# Editing a nanobody against a cysteine-rich secretory family protein

How can a binder grip a surface where charged side chains lie beside small nonpolar patches? Covering nonpolar groups releases water, but burying a polar group is costly unless it finds a new partner. This is the problem posed by a stretch of helices and loops on a cysteine-rich secretory family protein from Anseongella ginsenosidimutans.

Target sequence: MEQQVVQLVNKYRRSKGLSPLRTDPAMQQEAERHSLNMARGRIPLSHNGFEGRIRNVREKTGVKGRSGENVAEGYKTAREVVDAWIRSPGHRKHMLGAFDLTGVGIVRSRNGNLYFTQLFIAVKYNSK

Starting nanobody: EVQLVESGGGLVQAGGSLRLSCVASGITSLSPHMAWYRQPPGNERDWVATILGERLNYADSVKGRFTVSRDNAKNTLYLQMNSLEPEDTATYYCWDNEYQIWGQGTLVTVSS

Folding the sequences together gives this model.
Amino acid sequence: MEQQVVQLVNKYRRSKGLSPLRTDPAMQQEAERHSLNMARGRIPLSHNGFEGRIRNVREKTGVKGRSGENVAEGYKTAREVVDAWIRSPGHRKHMLGAFDLTGVGIVRSRNGNLYFTQLFIAVKYNSK
Amino acid sequence: EVQLVESGGGLVQAGGSLRLSCVASGITSLSPHMAWYRQPPGNERDWVATILGERLNYADSVKGRFTVSRDNAKNTLYLQMNSLEPEDTATYYCWDNEYQIWGQGTLVTVSS
């Protein structure tokens, strides 16, 4: 499912003339950890801890560019979550952002609900 | 077709050294963004080190003991591992971010 989310996001990006995002294994692990924390009730559905996740990503990738995050709960398929993000202007902005690397983490809660996190980062540095 | 093959793993005593090789085939030069990961028995794959162009980054647990280098003439990425500890026991994997591929891994066992 995680690979399917990246493939669908890249299909959408291609339809807008954008380059595909490449999955980074460290970003996938960070996204999975956040989805796990939400799925276990340790934190609410939120961006809580985003700064720390991006710090870890930057250490592991050596990349220092702009970053973004999409989260969701309750969708059953990759297509459903991606379609929902496309319909949401804030989430769509990240999907179409000037990013290069991504990672998707999907964890099922005890109640059977899926929690989704997608991280985005640009390889290029922004001055200031 | 691009492929990565790791080698150089084996059994070594604590305090010893090993050099791992990751040979890339099907390309004319190594990708600028590559990494080493390791998977300890029964655990998830953990990040070890990254090379991005000339920039090198290491996990805290291996800093000062492990060094990444490349030999572009041989299309080979190296991981020099010194002062090995039993906790370094794992299957070591090479990752190429440009081609989105893993090598098959090489096993390192560090005995006390």

All structures and binding effects here are predicted by computation, and none is measured. Numbering runs sequentially along each chain, without an antibody scheme. Each trial edits the best nanobody so far, called the incumbent.

## Trial 1: N57Y

Binder N57, in CDR2, grazes target E59 and G62. What does a large aromatic ring do here?

Result: Predicted binding is greatly reduced, and no reliable pose emerges. Tyrosine may be too bulky for this spot.

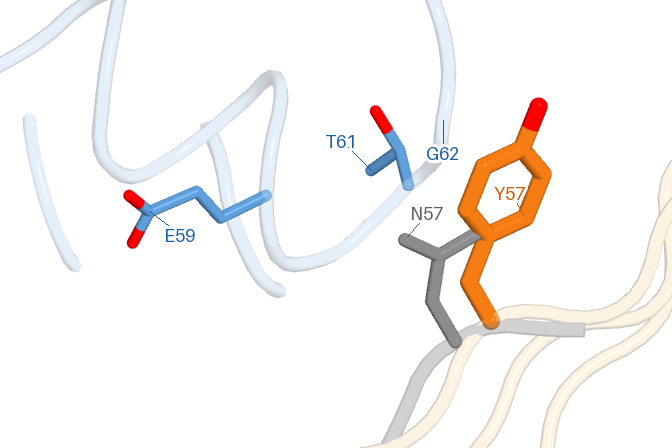
N57Y near target E59, T61 and G62, with the old side chain gray, the new one orange and target residues blue. Only one of the repeated predictions is pictured each time, with dashes for its possible hydrogen bonds; only those that persist from model to model count as bonds in the text.

## Trial 2: N97R

Binder N97, in CDR3, hydrogen-bonds to target R22. How does arginine compare?

Result: The edit reduces predicted binding. R97 lies against target L101, and the bond to R22 disappears. A positive charge probably suits neither neighbor.

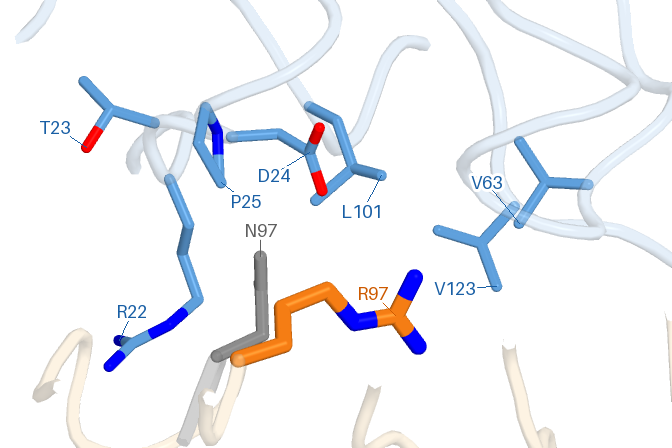
N97R with target R22, D24 and L101.

## Trial 3: W95Q/N97F/Q100L

In CDR3, binder W95 rests on target P25, and binder N97 bonds to target R22. Binder Q100 touches target R22 and T23, hydrogen-bonding to the latter's backbone. What follows from replacing all three?

Result: Predicted binding is sharply reduced, with no dependable pose. Losing the tryptophan ring or the glutamine's bond could matter, but no edit is isolated.

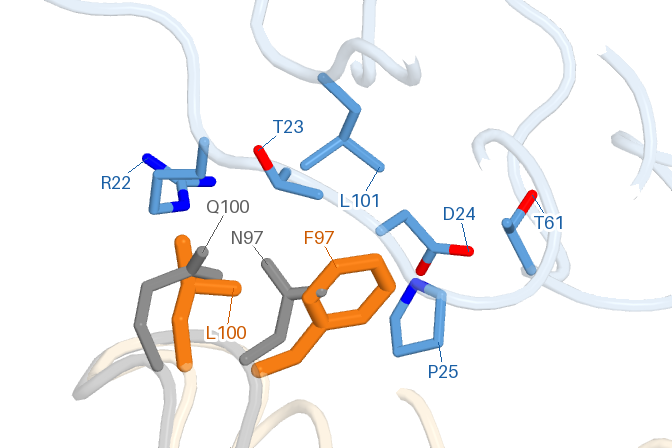
N97F/Q100L overlaid on the incumbent's pose, near target R22, T23 and D24.

## Trial 4: R55N/W95V

Binder R55, in CDR2, brushes target G62 and Y125, while binder W95 covers target P25. How do smaller residues fare?

Result: They greatly reduce predicted binding and leave the pose uncertain. Valine may cover the proline poorly, though R55N could contribute.

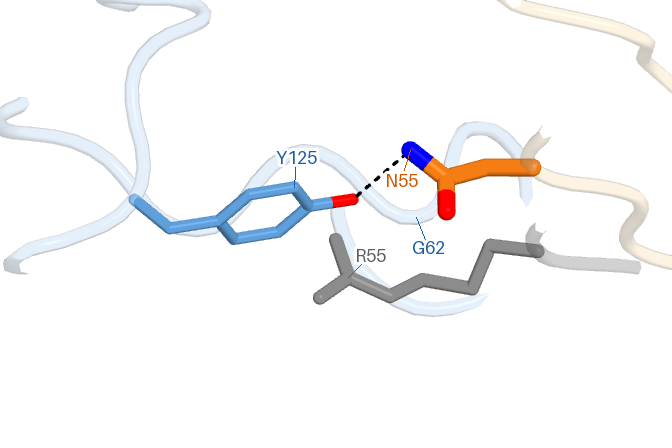
R55N beside target G62 and Y125.

## Trial 5: P32I

Binder P32, in CDR1, makes no lasting target contact. Does isoleucine change anything?

Result: Predicted binding is improved, and P32I is carried forward. I32 just reaches target Y125, and binder H33 gains a hydrogen bond to the backbone of target T61. Removing proline's constraint may let the loop settle differently.

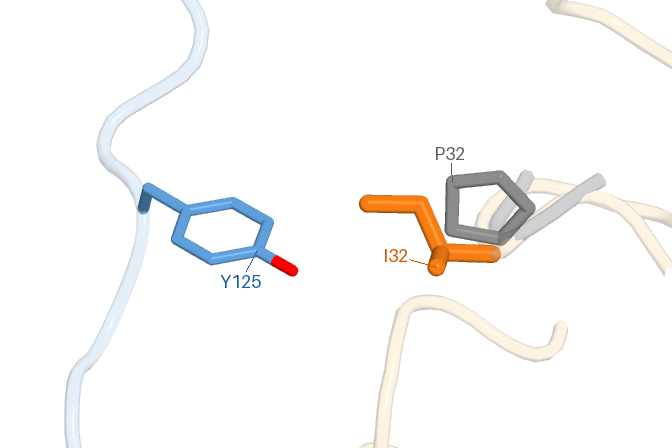
P32I with target Y125.

## Trial 6: H33Y

Binder H33 now holds that bond to target T61. What happens with tyrosine's longer reach?

Result: Predicted binding is essentially unchanged, so H33 stays. Y33 contacts target D24, T61 and L101 and hydrogen-bonds to D24, while binder N97 loses its own bond to D24. Gains and losses may cancel.

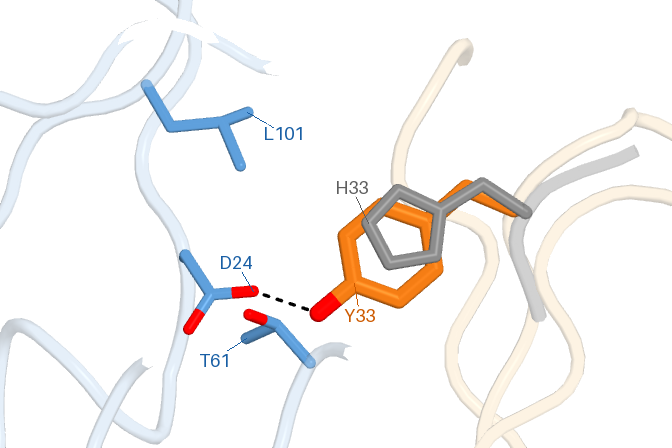
H33Y among target D24, T61 and L101.

## Trial 7: R55M/Q100Y

In the incumbent, binder R55 touches target G62 and bonds to its backbone, near the like charge of target K64. Binder Q100 meets target R22 and bonds to the backbone of target T23. Do methionine and tyrosine fit?

Result: No convincing pose forms, and predicted binding is greatly reduced. Q100 is a suspect again, although it changes in company.

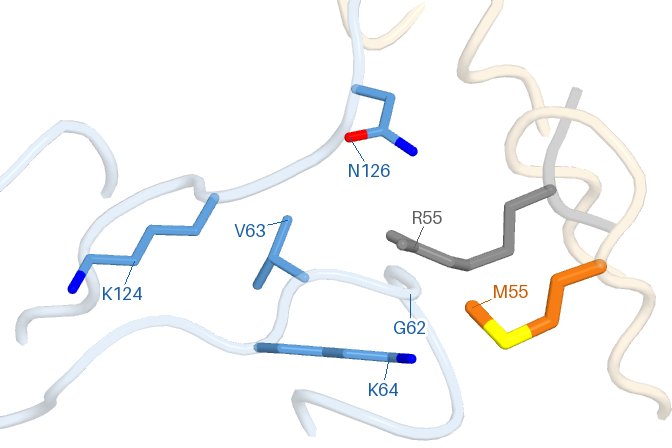
R55M near target G62, V63 and K64.

## Trial 8: N57S

Binder N57 hydrogen-bonds to the backbone of target E59. What does shortening it to serine do?

Result: Predicted binding stays about the same, and N57 remains. Serine makes the same bond, suggesting that a small, neutral polar group suffices.

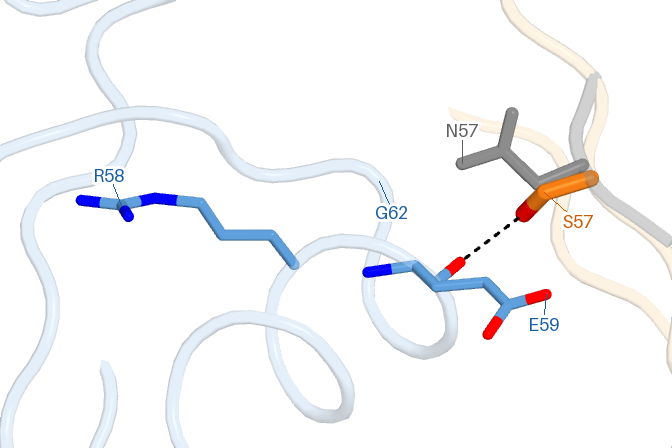
N57S with target R58, E59 and G62.

## Trial 9: I32Y/Q100L

Binder I32 skims target Y125, and binder Q100 engages target R22 and T23. How do tyrosine and leucine compare?

Result: Predicted binding is heavily reduced, without a trustworthy pose. Leucine's side chain cannot hydrogen-bond as glutamine's does, but the larger ring at 32 may also interfere.

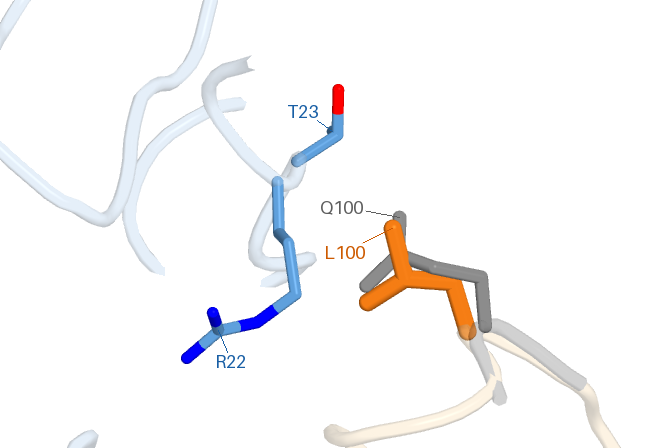
Q100L overlaid on the incumbent's pose, beside target R22 and T23.

## Trial 10: R55L

Binder R55 bonds to target G62, close to the positive target K64. What if its charge and bond both go?

Result: The swap leaves predicted binding about unchanged and is not kept. L55 still touches G62. Relief from repulsion may offset the lost bond, or both may matter little.

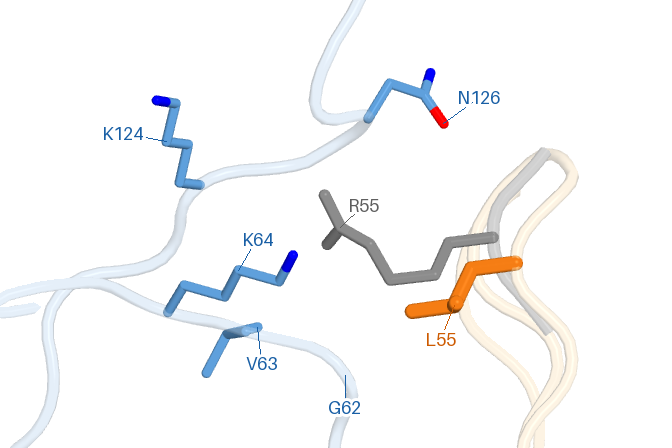
R55L near target G62 and K64.

## Trial 11: E54Q/R55Y

Binder E54, in CDR2, lightly touches target K128, and binder R55 sits on target G62. What comes of neutralizing both?

Result: Again predicted binding is roughly unchanged, and the incumbent stands. Q54 has no stable contact, and binder L52 leaves target V63. Y55 touches G62 and bonds to the backbone of target E59. This edge appears tolerant.

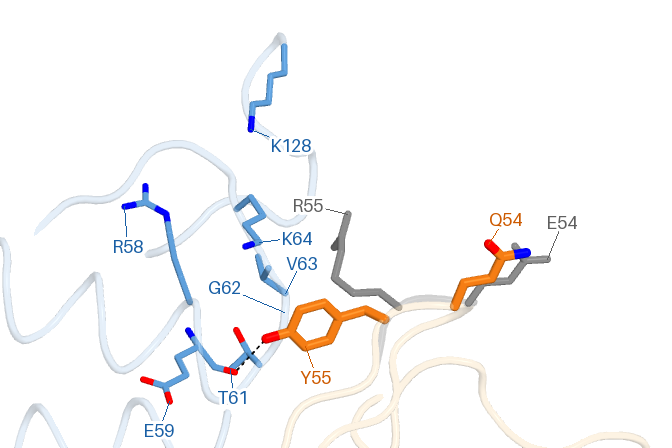
E54Q/R55Y with target E59, G62 and K128.

## Trial 12: L52I/R55L

Binder L52, in CDR2, nestles against target G62 and V63, while binder R55 bonds to G62. How does this nonpolar pair perform?

Result: Predicted binding is reduced. I52 only grazes target T61, V63 and V123, while L55 meets target G62 and Y125. Binder H33 and N97 lose their bonds to target T61 and D24, respectively. Since R55L alone is neutral, isoleucine's shape is the likelier cause.

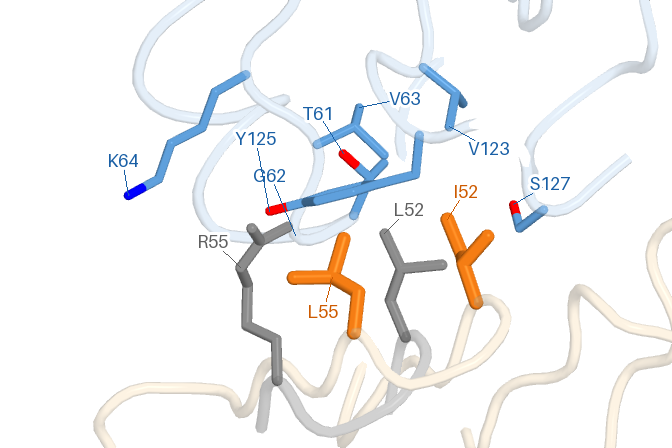
L52I/R55L near target G62, V63 and Y125.

## Trial 13: R55K/N97F

Binder R55 bonds to target G62, and binder N97 to target R22 and D24. What do lysine and phenylalanine bring?

Result: Together they improve predicted binding and enter the incumbent. K55 loses the G62 contact and remains near target K64, while F97 trades its predecessor's bonds for packing against target T61. Nonpolar burial may explain the gain, but neither edit is tested alone.

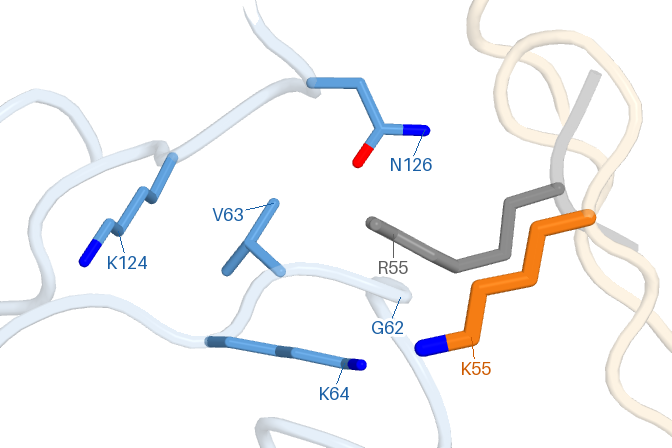
R55K beside target G62 and K64.

## Trial 14: H33Y/L52T/Y99H

Binder H33 bonds to the backbone of target T61, binder L52 touches target G62 and Y125, and binder Y99, in CDR3, has no regular contact. What does this combination do?

Result: Predicted binding is improved, and all three edits are kept. Y33 and binder W95 now hydrogen-bond to target D24, while H99 stays out of contact. T52 retains leucine's contacts and takes over the T61 backbone bond, though binder F97 leaves T61. That handover may let Y33 help where it earlier made no difference, but the credit cannot be divided.

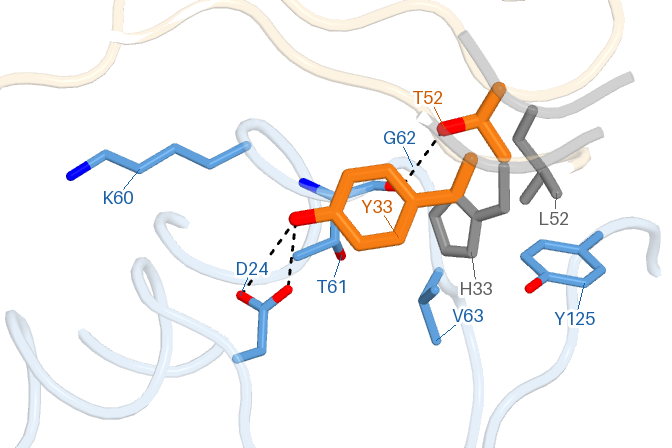
H33Y/L52T with target D24, T61, G62 and Y125.

## Trial 15: N57D/W95Y

Binder N57 touches target E59 and bonds to its backbone. Binder W95 covers target P25 and bonds to target D24. Can close chemical relatives stand in?

Result: Predicted binding is greatly reduced, and the pose becomes unreliable. Aspartate may repel E59, tyrosine may miss tryptophan's contacts, or both.

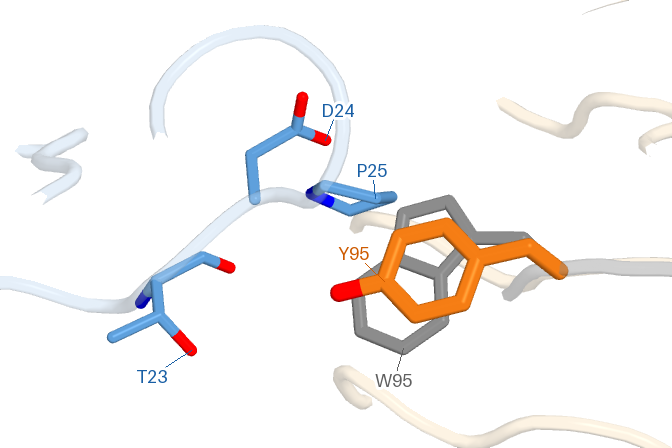
W95Y overlaid on the incumbent's pose, near target T23, D24 and P25.

## Trial 16: I32P

Binder I32 now sits against target Y125. What does restoring proline do?

Result: This single reversal greatly reduces predicted binding, so I32 stays. The Y125 contact vanishes, binder W95 loses its bond to target D24, and binder F97 leaves target V123. Position 32 seems to influence seating well beyond its own contact.

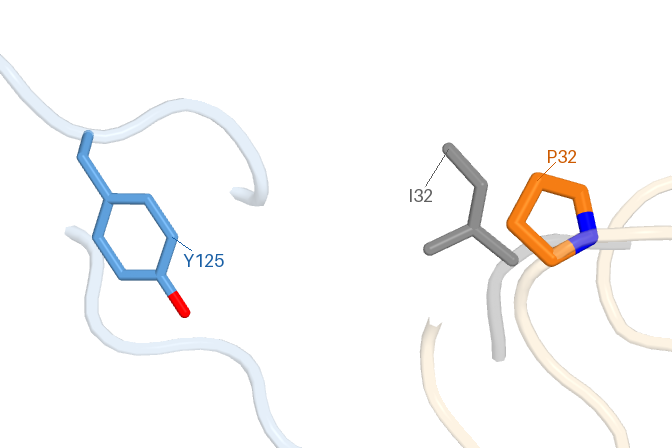
I32P with target Y125.

## What this target wants

The overall best design comes from trial 14 and carries P32I/H33Y/L52T/R55K/N97F/Y99H. Its predicted binding is greatly improved over the start, and its interface is modelled with confidence.

Final nanobody: EVQLVESGGGLVQAGGSLRLSCVASGITSLSIYMAWYRQPPGNERDWVATITGEKLNYADSVKGRFTVSRDNAKNTLYLQMNSLEPEDTATYYCWDFEHQIWGQGTLVTVSS

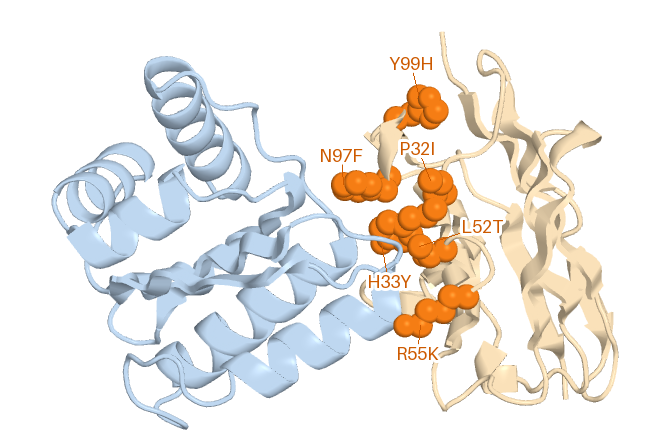
The whole final complex, with the target pale blue, the binder pale orange and side chains that differ from the start as orange spheres.

The predictions favor aromatic cover with well-placed hydrogen bonds. Binder Y37, W95 and W102 surround target P25, while binder Y33 and W95 bond to target D24. Binder F97 lies against target R22, D24, L101 and V123. Nearby, binder E98 forms a salt bridge with target R22, and binder Q100 bonds to target T23.

Along target E59 to T61, the modelled interface uses neutral hydrogen-bonding groups: binder W47, T50, T52 and N57 all reach the backbone, and serine also serves at 57. Binder R45 adds a backbone bond to target Q29. Binder 32 favors isoleucine against target Y125, whereas binder 55 accepts varied side chains.

On the binder, the predictions argue against proline at 32, tyrosine at 57, arginine at 97 and probably isoleucine at 52. They also favor keeping W95 and Q100 and avoiding an acid at 57, although that evidence comes entirely from combined edits.